Minibinder design against a bacterial tetratricopeptide repeat protein

The binder covered a mostly helical surface on a bacterial tetratricopeptide repeat protein, where leucine, isoleucine and methionine side chains lay alongside glutamates, a tyrosine and a histidine. All structures and binding effects described here were computed, and none was measured.

Target sequence: MAEALTACEGHLRDHGPSVEAYYLLALIRDMLGSHAEAAKCYRKVLYLDPNHSEALLHLALLAENQGDLAEARRLQQRARRSEEVAR

Starting binder, 88 residues: SKDEEIVKKAIEEAEKWLKEMEAAEKSFALIILIVDMKLIIQQLKKFLRMMKRKRRAGEPGPSDSERNMIQIYIWLAEKTARKFLASQ

Modelled complex:
Amino acid sequence: MAEALTACEGHLRDHGPSVEAYYLLALIRDMLGSHAEAAKCYRKVLYLDPNHSEALLHLALLAENQGDLAEARRLQQRARRSEEVAR
Amino acid sequence: SKDEEIVKKAIEEAEKWLKEMEAAEKSFALIILIVDMKLIIQQLKKFLRMMKRKRRAGEPGPSDSERNMIQIYIWLAEKTARKFLASQ
């Protein structure tokens, strides 16, 4: 498991930043319980693609779990608008 | 090949879980799990197509790096399904 994470980080280093790479890293960190580090990766996804509705939804869920319901709602609304624009 | 069969079975298992997840009553958390499972399946299918292309071209199978990435996506599918089950 740790070896697989090391390989993923190496892949990101070798191929440079991308929406896919940061989103994958965010999912891995999130699934491992490293929520603060996952949030950082989701925010990097949004820097590269401000309309990435999946990253917005993940950040909204993290905010909800921390009790920041106003931030969660703002992020959910932004994700919904991003989905409508992509249509 | 053996790598192709591993990925094919992982896709079949993940699609089975996706059907169960899509049939369940939706919560905000479940909607996210469904999105993630769909993305994971998409990536595993990309790997399967890549391996089939290499085999038909007579090229060697996946590199160690590609196998590691495949195992990461398989692990993510399993974790996604486990989070769904824990939510039921």

The binder's helix 2 lay along the target's Glu20, Tyr23, Glu54, Leu57, His58 and Leu61, while helix 3 covered the target's Leu24, Leu27, Ile28 and Met31. Mutations always refer to the binder. Each variant was built from the current lead, initially the starting design.

V35A/L76F/K83P changed Val35, which touched the target's Glu54, and Leu76 and Lys83, which both touched its Met31. This variant was predicted to bind worse than the starting design. No reliable pose emerged. Proline may have disturbed helix 3, but the mutations could not be judged separately.

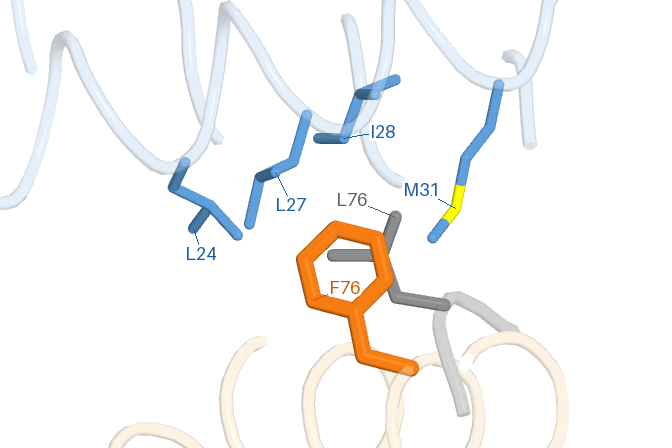
L76F beside the target's Leu24, Leu27, Ile28 and Met31, with the old side chain gray, the new one orange and target residues blue, as in all close-ups. Here and below, any dashes link polar atoms that lie close in one sampled model; the text counts only contacts that most of the models share.

R82E reversed a charge on helix 3, at a position without steady target contact. The predicted interaction was greatly strengthened, and this variant became the current lead. Glu82 made no steady contact either, and the binder's Leu76 lost contact with the target's Met31, so the contacts did not explain the gain.

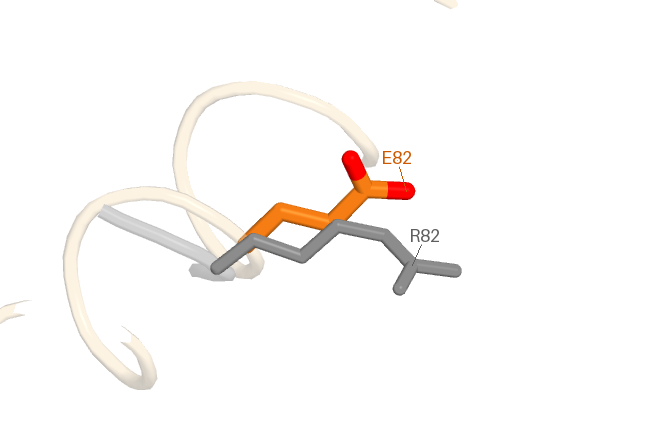
R82E, with no target residue close enough to be drawn.

L39H replaced a helix 2 leucine that only grazed the target's Tyr23 and Glu54. The variant was predicted to perform better than the current lead and took its place. His39 packed against Tyr23 and hydrogen-bonded to the target's Glu20, as the binder's Tyr73 now did too. A polar ring probably suited this partly charged patch better than leucine.

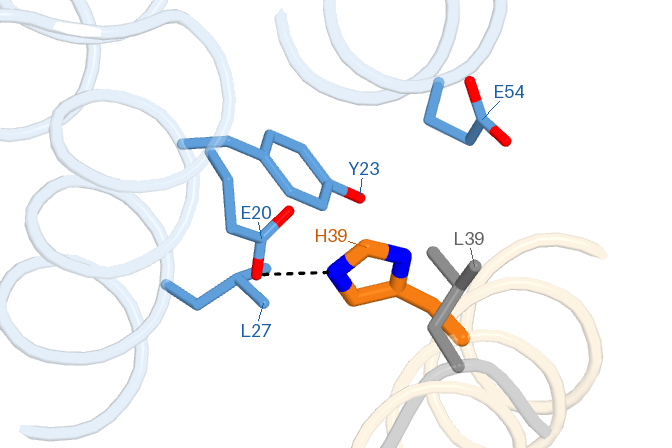
L39H with the target's Glu20, Tyr23, Leu27 and Glu54.

P62L altered a loop proline with no lasting target contact. Predicted binding was about equal to that of the current lead, which was kept. Leu62 also stayed clear of the target.

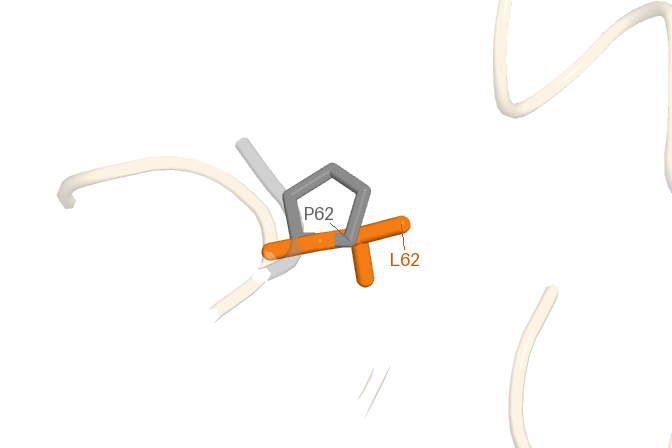
P62L, with no target residue near enough to show.

N68I replaced a helix 3 asparagine that rested against the target's Ala7. The modelled interaction was preserved, and the current lead stood. Ile68 only brushed Ala7, so its added hydrophobicity apparently found little to bury.

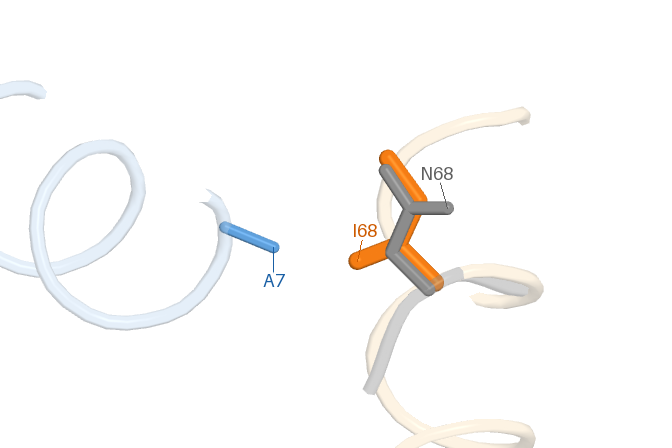
N68I beside the target's Ala7.

H39I/N68Q/Y73M changed Asn68, by the target's Ala7, and both His39 and Tyr73, which hydrogen-bonded to its Glu20. The variant was predicted to perform worse than the current lead and was dropped. Ile39, Gln68 and Met73 still packed against the target's Tyr23, Ala7 and Leu24, respectively, but the hydrogen bonds were gone, a plausible cause. The binder's Met69 and Ile72 also slipped off Leu24.

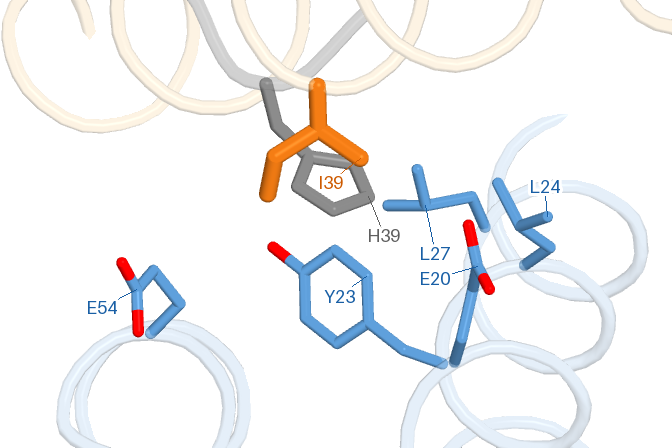
H39I with the target's Glu20, Tyr23, Leu24, Leu27 and Glu54.

F28I/S65K/K83R replaced Phe28, nestled among the target's Leu57, Ala60, Leu61 and Gln76, along with Ser65, which skimmed its His11, and Lys83, on its Met31. Predicted binding was far worse than for the current lead. Lys65 and Arg83 formed salt bridges with the target's Asp14 and Asp30, but Ile28 scarcely reached its Glu64 and Gln76. The new charge pairs seemingly could not make up for the lost packing.

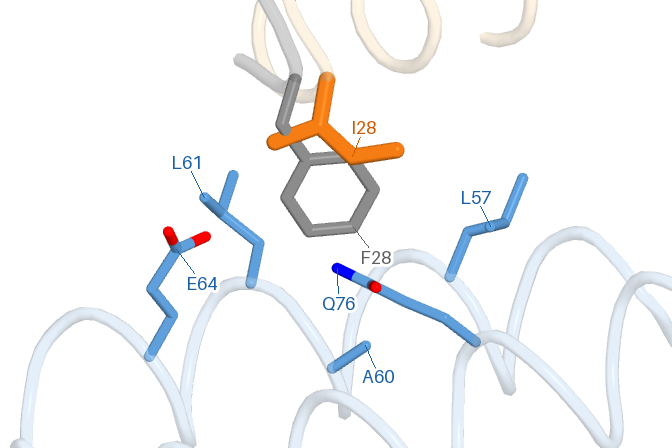
F28I with the target's Leu57, Ala60, Leu61, Glu64 and Gln76.

F28V changed the same phenylalanine alone. The computed interaction was greatly weakened, and the variant was discarded. Val28 made only a glancing contact with the target's Glu64. As with isoleucine, a short, branched side chain probably could not fill the space that the ring had occupied.

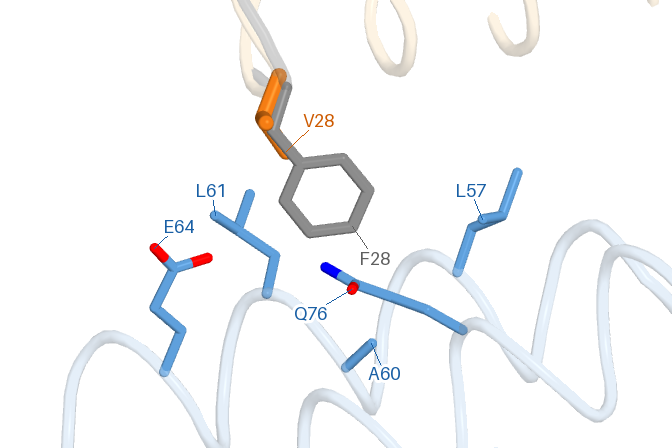
F28V with the target's Leu57, Ala60, Leu61, Glu64 and Gln76.

Y73K/L76M/K83E changed helix 3 where Tyr73 met the target's Glu20 and Leu24, Leu76 met its Leu27, Ile28 and Met31, and Lys83 met its Met31. The variant was predicted to perform far worse than the current lead. The binder adopted another pose, with Lys73 on the target's Leu61, Met76 on its Leu57 and His58, and Glu83 near the like charge of its Glu54. Together, the mutations may have removed what held helix 3 in place.

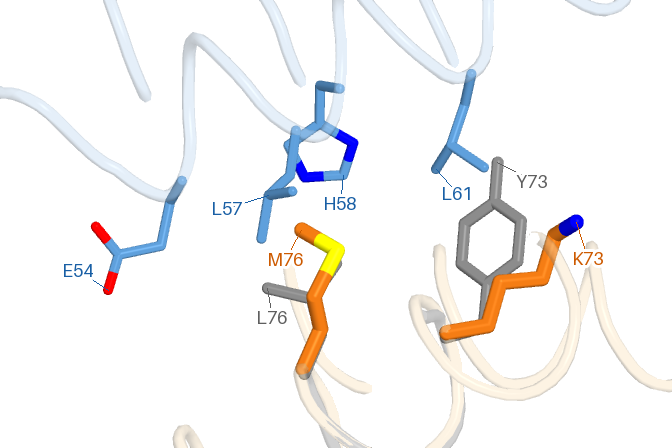
L76M and Y73K near the target's Glu54, Leu57, His58 and Leu61, with the old binder laid onto the new pose.

N68S/Y73V/L76Y again replaced Tyr73 and Leu76, this time with Asn68, the neighbor of the target's Ala7. It was predicted to bind worse than the current lead. The pose shifted here too: Val73 lay on the target's Leu61, while Tyr76 hydrogen-bonded to its Tyr23 and packed against its Glu54 and Leu57. These contacts appeared to be poor substitutes for the original ones.

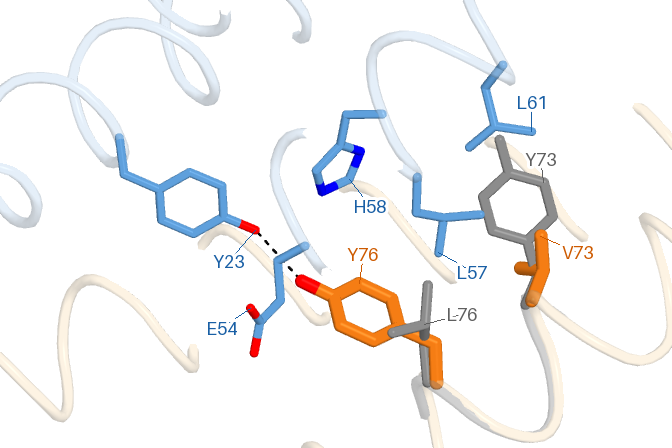
L76Y and Y73V near the target's Tyr23, Glu54, Leu57, His58 and Leu61, with the old binder laid onto the new pose.

L76F changed only the leucine seated against the target's Leu27, Ile28 and Met31. The predicted interaction was much weakened, so the current lead remained. Phe76 kept Leu27 and Met31 but lost Ile28. Since methionine and tyrosine had also appeared in poorer variants, this site probably depended on leucine's shape as well as its hydrophobicity.

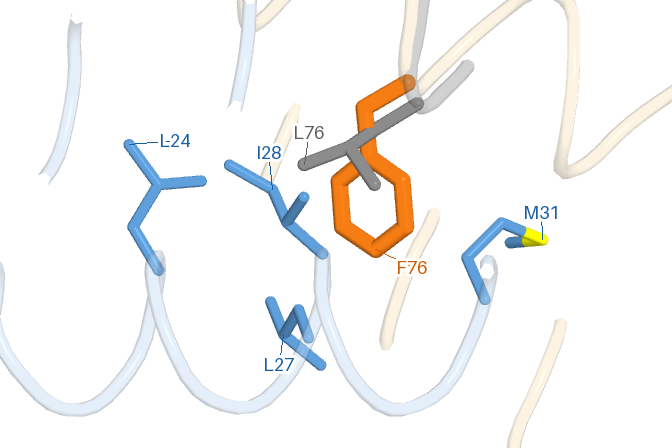
L76F with the target's Leu24, Leu27, Ile28 and Met31.

S63T modified a loop serine that had no steady target contact. The variant was predicted to perform on par with the current lead and was not adopted. Thr63 likewise remained off the interface.

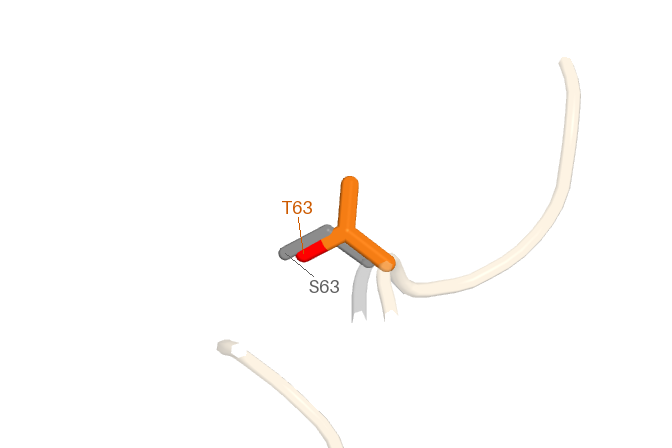
S63T, with no target residue within drawing range.

Y73K, on its own, replaced the tyrosine that hydrogen-bonded to the target's Glu20 and leaned on its Leu24. Predicted binding was far worse than for the current lead. Lys73 still touched Leu24 but, despite its positive charge, did not pair with Glu20. Tyrosine's rigid ring probably held its hydroxyl in position, a role that lysine, methionine and valine had not filled.

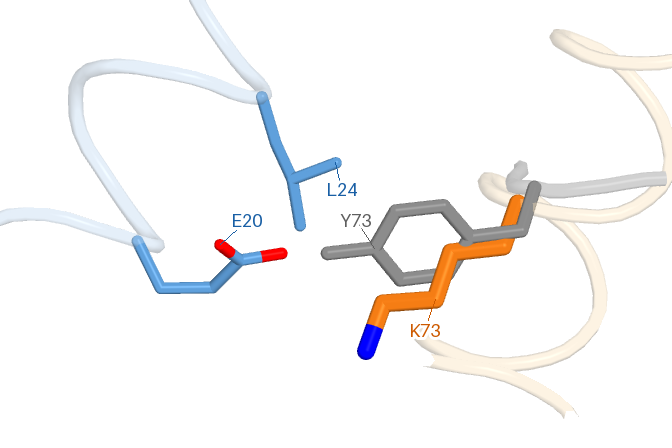
Y73K with the target's Glu20 and Leu24.

Q43Y/M69S/K83F replaced Gln43, against the target's Glu20, Met69, against its His11 and Leu24, and Lys83, against its Met31. The modelled interaction was greatly weakened, and the variant was set aside. No dependable pose was found, leaving the cause unresolved.

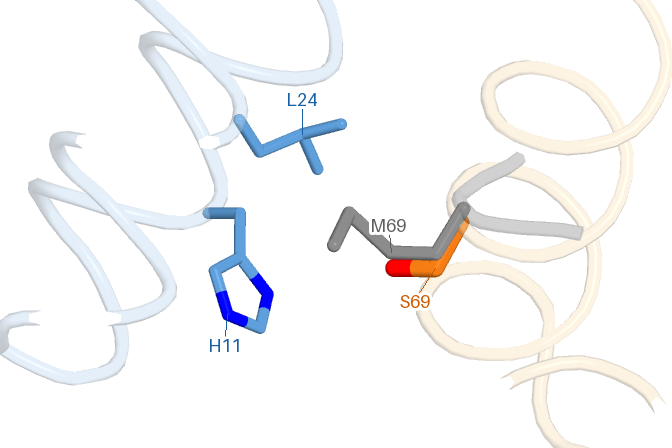
M69S with the target's His11 and Leu24.

A29R/M50K/W75L changed Ala29, which grazed the target's Leu61, Met50, which lay off the interface, and Trp75, which covered the target's Ile28, Met31 and Leu32. Predicted performance matched the current lead, which was retained. Arg29 packed against Leu61 and hydrogen-bonded to the target's Asn65, while Leu75 and the binder's Lys79 touched its Met1. These gains may have offset the loss of tryptophan's broad contact.

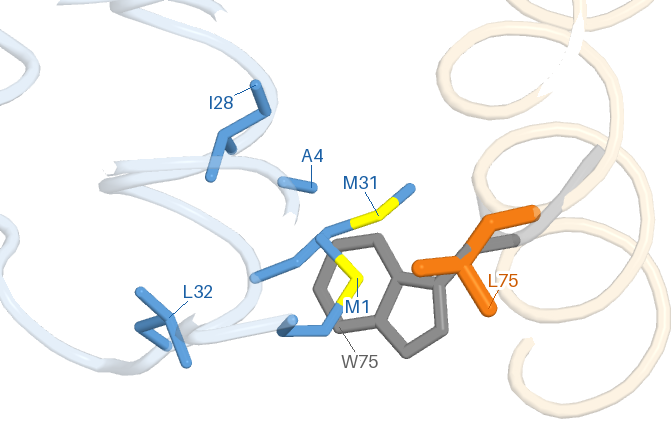
W75L with the target's Met1, Ala4, Ile28, Met31 and Leu32.

A29S/M69H/I72Y changed Ala29 and Met69, with the contacts described above, and Ile72, which touched the target's Ala4, Leu24 and Ile28. It was predicted to bind about as well as the current lead and was not carried forward. In a different pose, His69 hydrogen-bonded to the target's Glu64 and Tyr72 packed against its Leu57, Leu61 and Gln76. The tie therefore said little about how either would fit the original site.

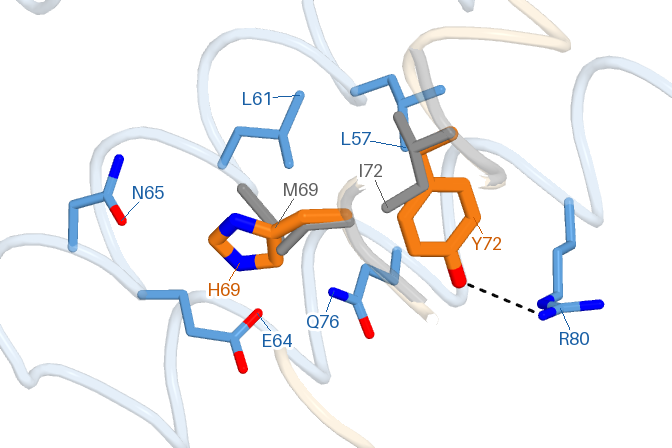
I72Y and M69H near the target's Leu57, Leu61, Glu64, Asn65, Gln76 and Arg80, with the old binder laid onto the new pose.

K26P replaced a loop lysine that had no stable contact with the target. The computed interaction was preserved, and the current lead stayed. Pro26 made no steady contact either, and the loop apparently accommodated its rigidity.

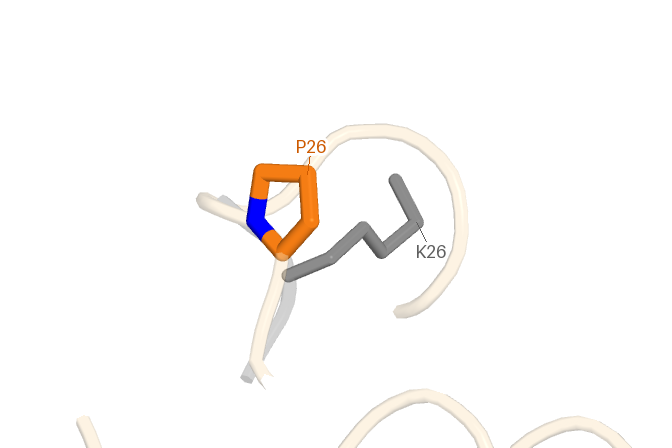
K26P, with no target residue close enough to appear.

I32V/I72A/T80A shortened Ile32, on the target's Leu57, His58 and Leu61, Ile72, on its Ala4, Leu24 and Ile28, and Thr80, which brushed its Met31. The variant was predicted to perform better than the current lead and replaced it. Val32 kept His58 and Leu61, Ala72 kept Leu24, Ala80 still brushed Met31, and the binder's Lys83 lost its contact there. Smaller side chains may have let the helices settle more comfortably, but no single mutation could be credited.

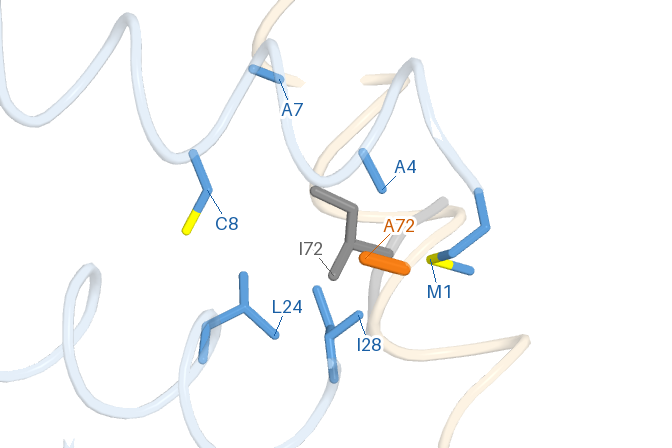
I72A with the target's Met1, Ala4, Ala7, Cys8, Leu24 and Ile28.

That variant was the best overall, carrying I32V/L39H/I72A/T80A/R82E. It had a confidently modelled interface and was predicted to bind far better than the starting design.

Final binder: SKDEEIVKKAIEEAEKWLKEMEAAEKSFALIVLIVDMKHIIQQLKKFLRMMKRKRRAGEPGPSDSERNMIQAYIWLAEKAAEKFLASQ

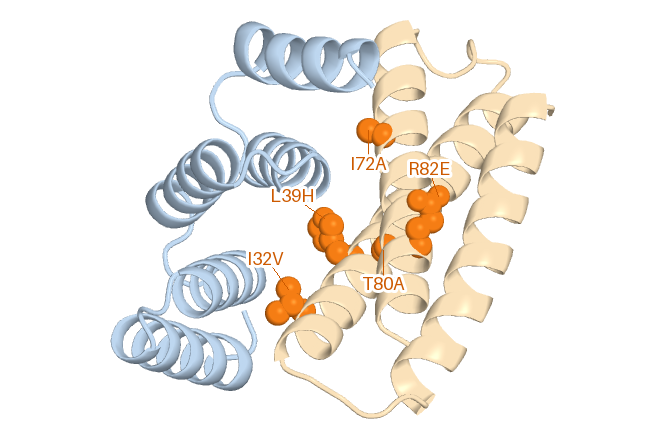
The final complex, with the target pale blue, the binder pale orange and side chains that differ from the start as orange spheres.

The predictions favored a binder with closely fitted hydrophobic anchors: phenylalanine at position 28 against the target's Leu57, Ala60 and Leu61, and leucine at 76 against its Leu27, Ile28 and Met31. They also favored polar rings, the binder's His39 and Tyr73, which hydrogen-bonded to the target's Glu20 while packing against its Tyr23 and Leu24. Glutamate was preferred to arginine at binder position 82 for reasons the contacts did not reveal, and smaller residues at 32, 72 and 80 were favored as a set.

The changes to avoid, by these predictions, were short branched residues at binder position 28, phenylalanine at 76, and loss of the Glu20 hydrogen bonds, notably through lysine at 73. The substitutions tried at loop positions 26, 62 and 63 made little predicted difference.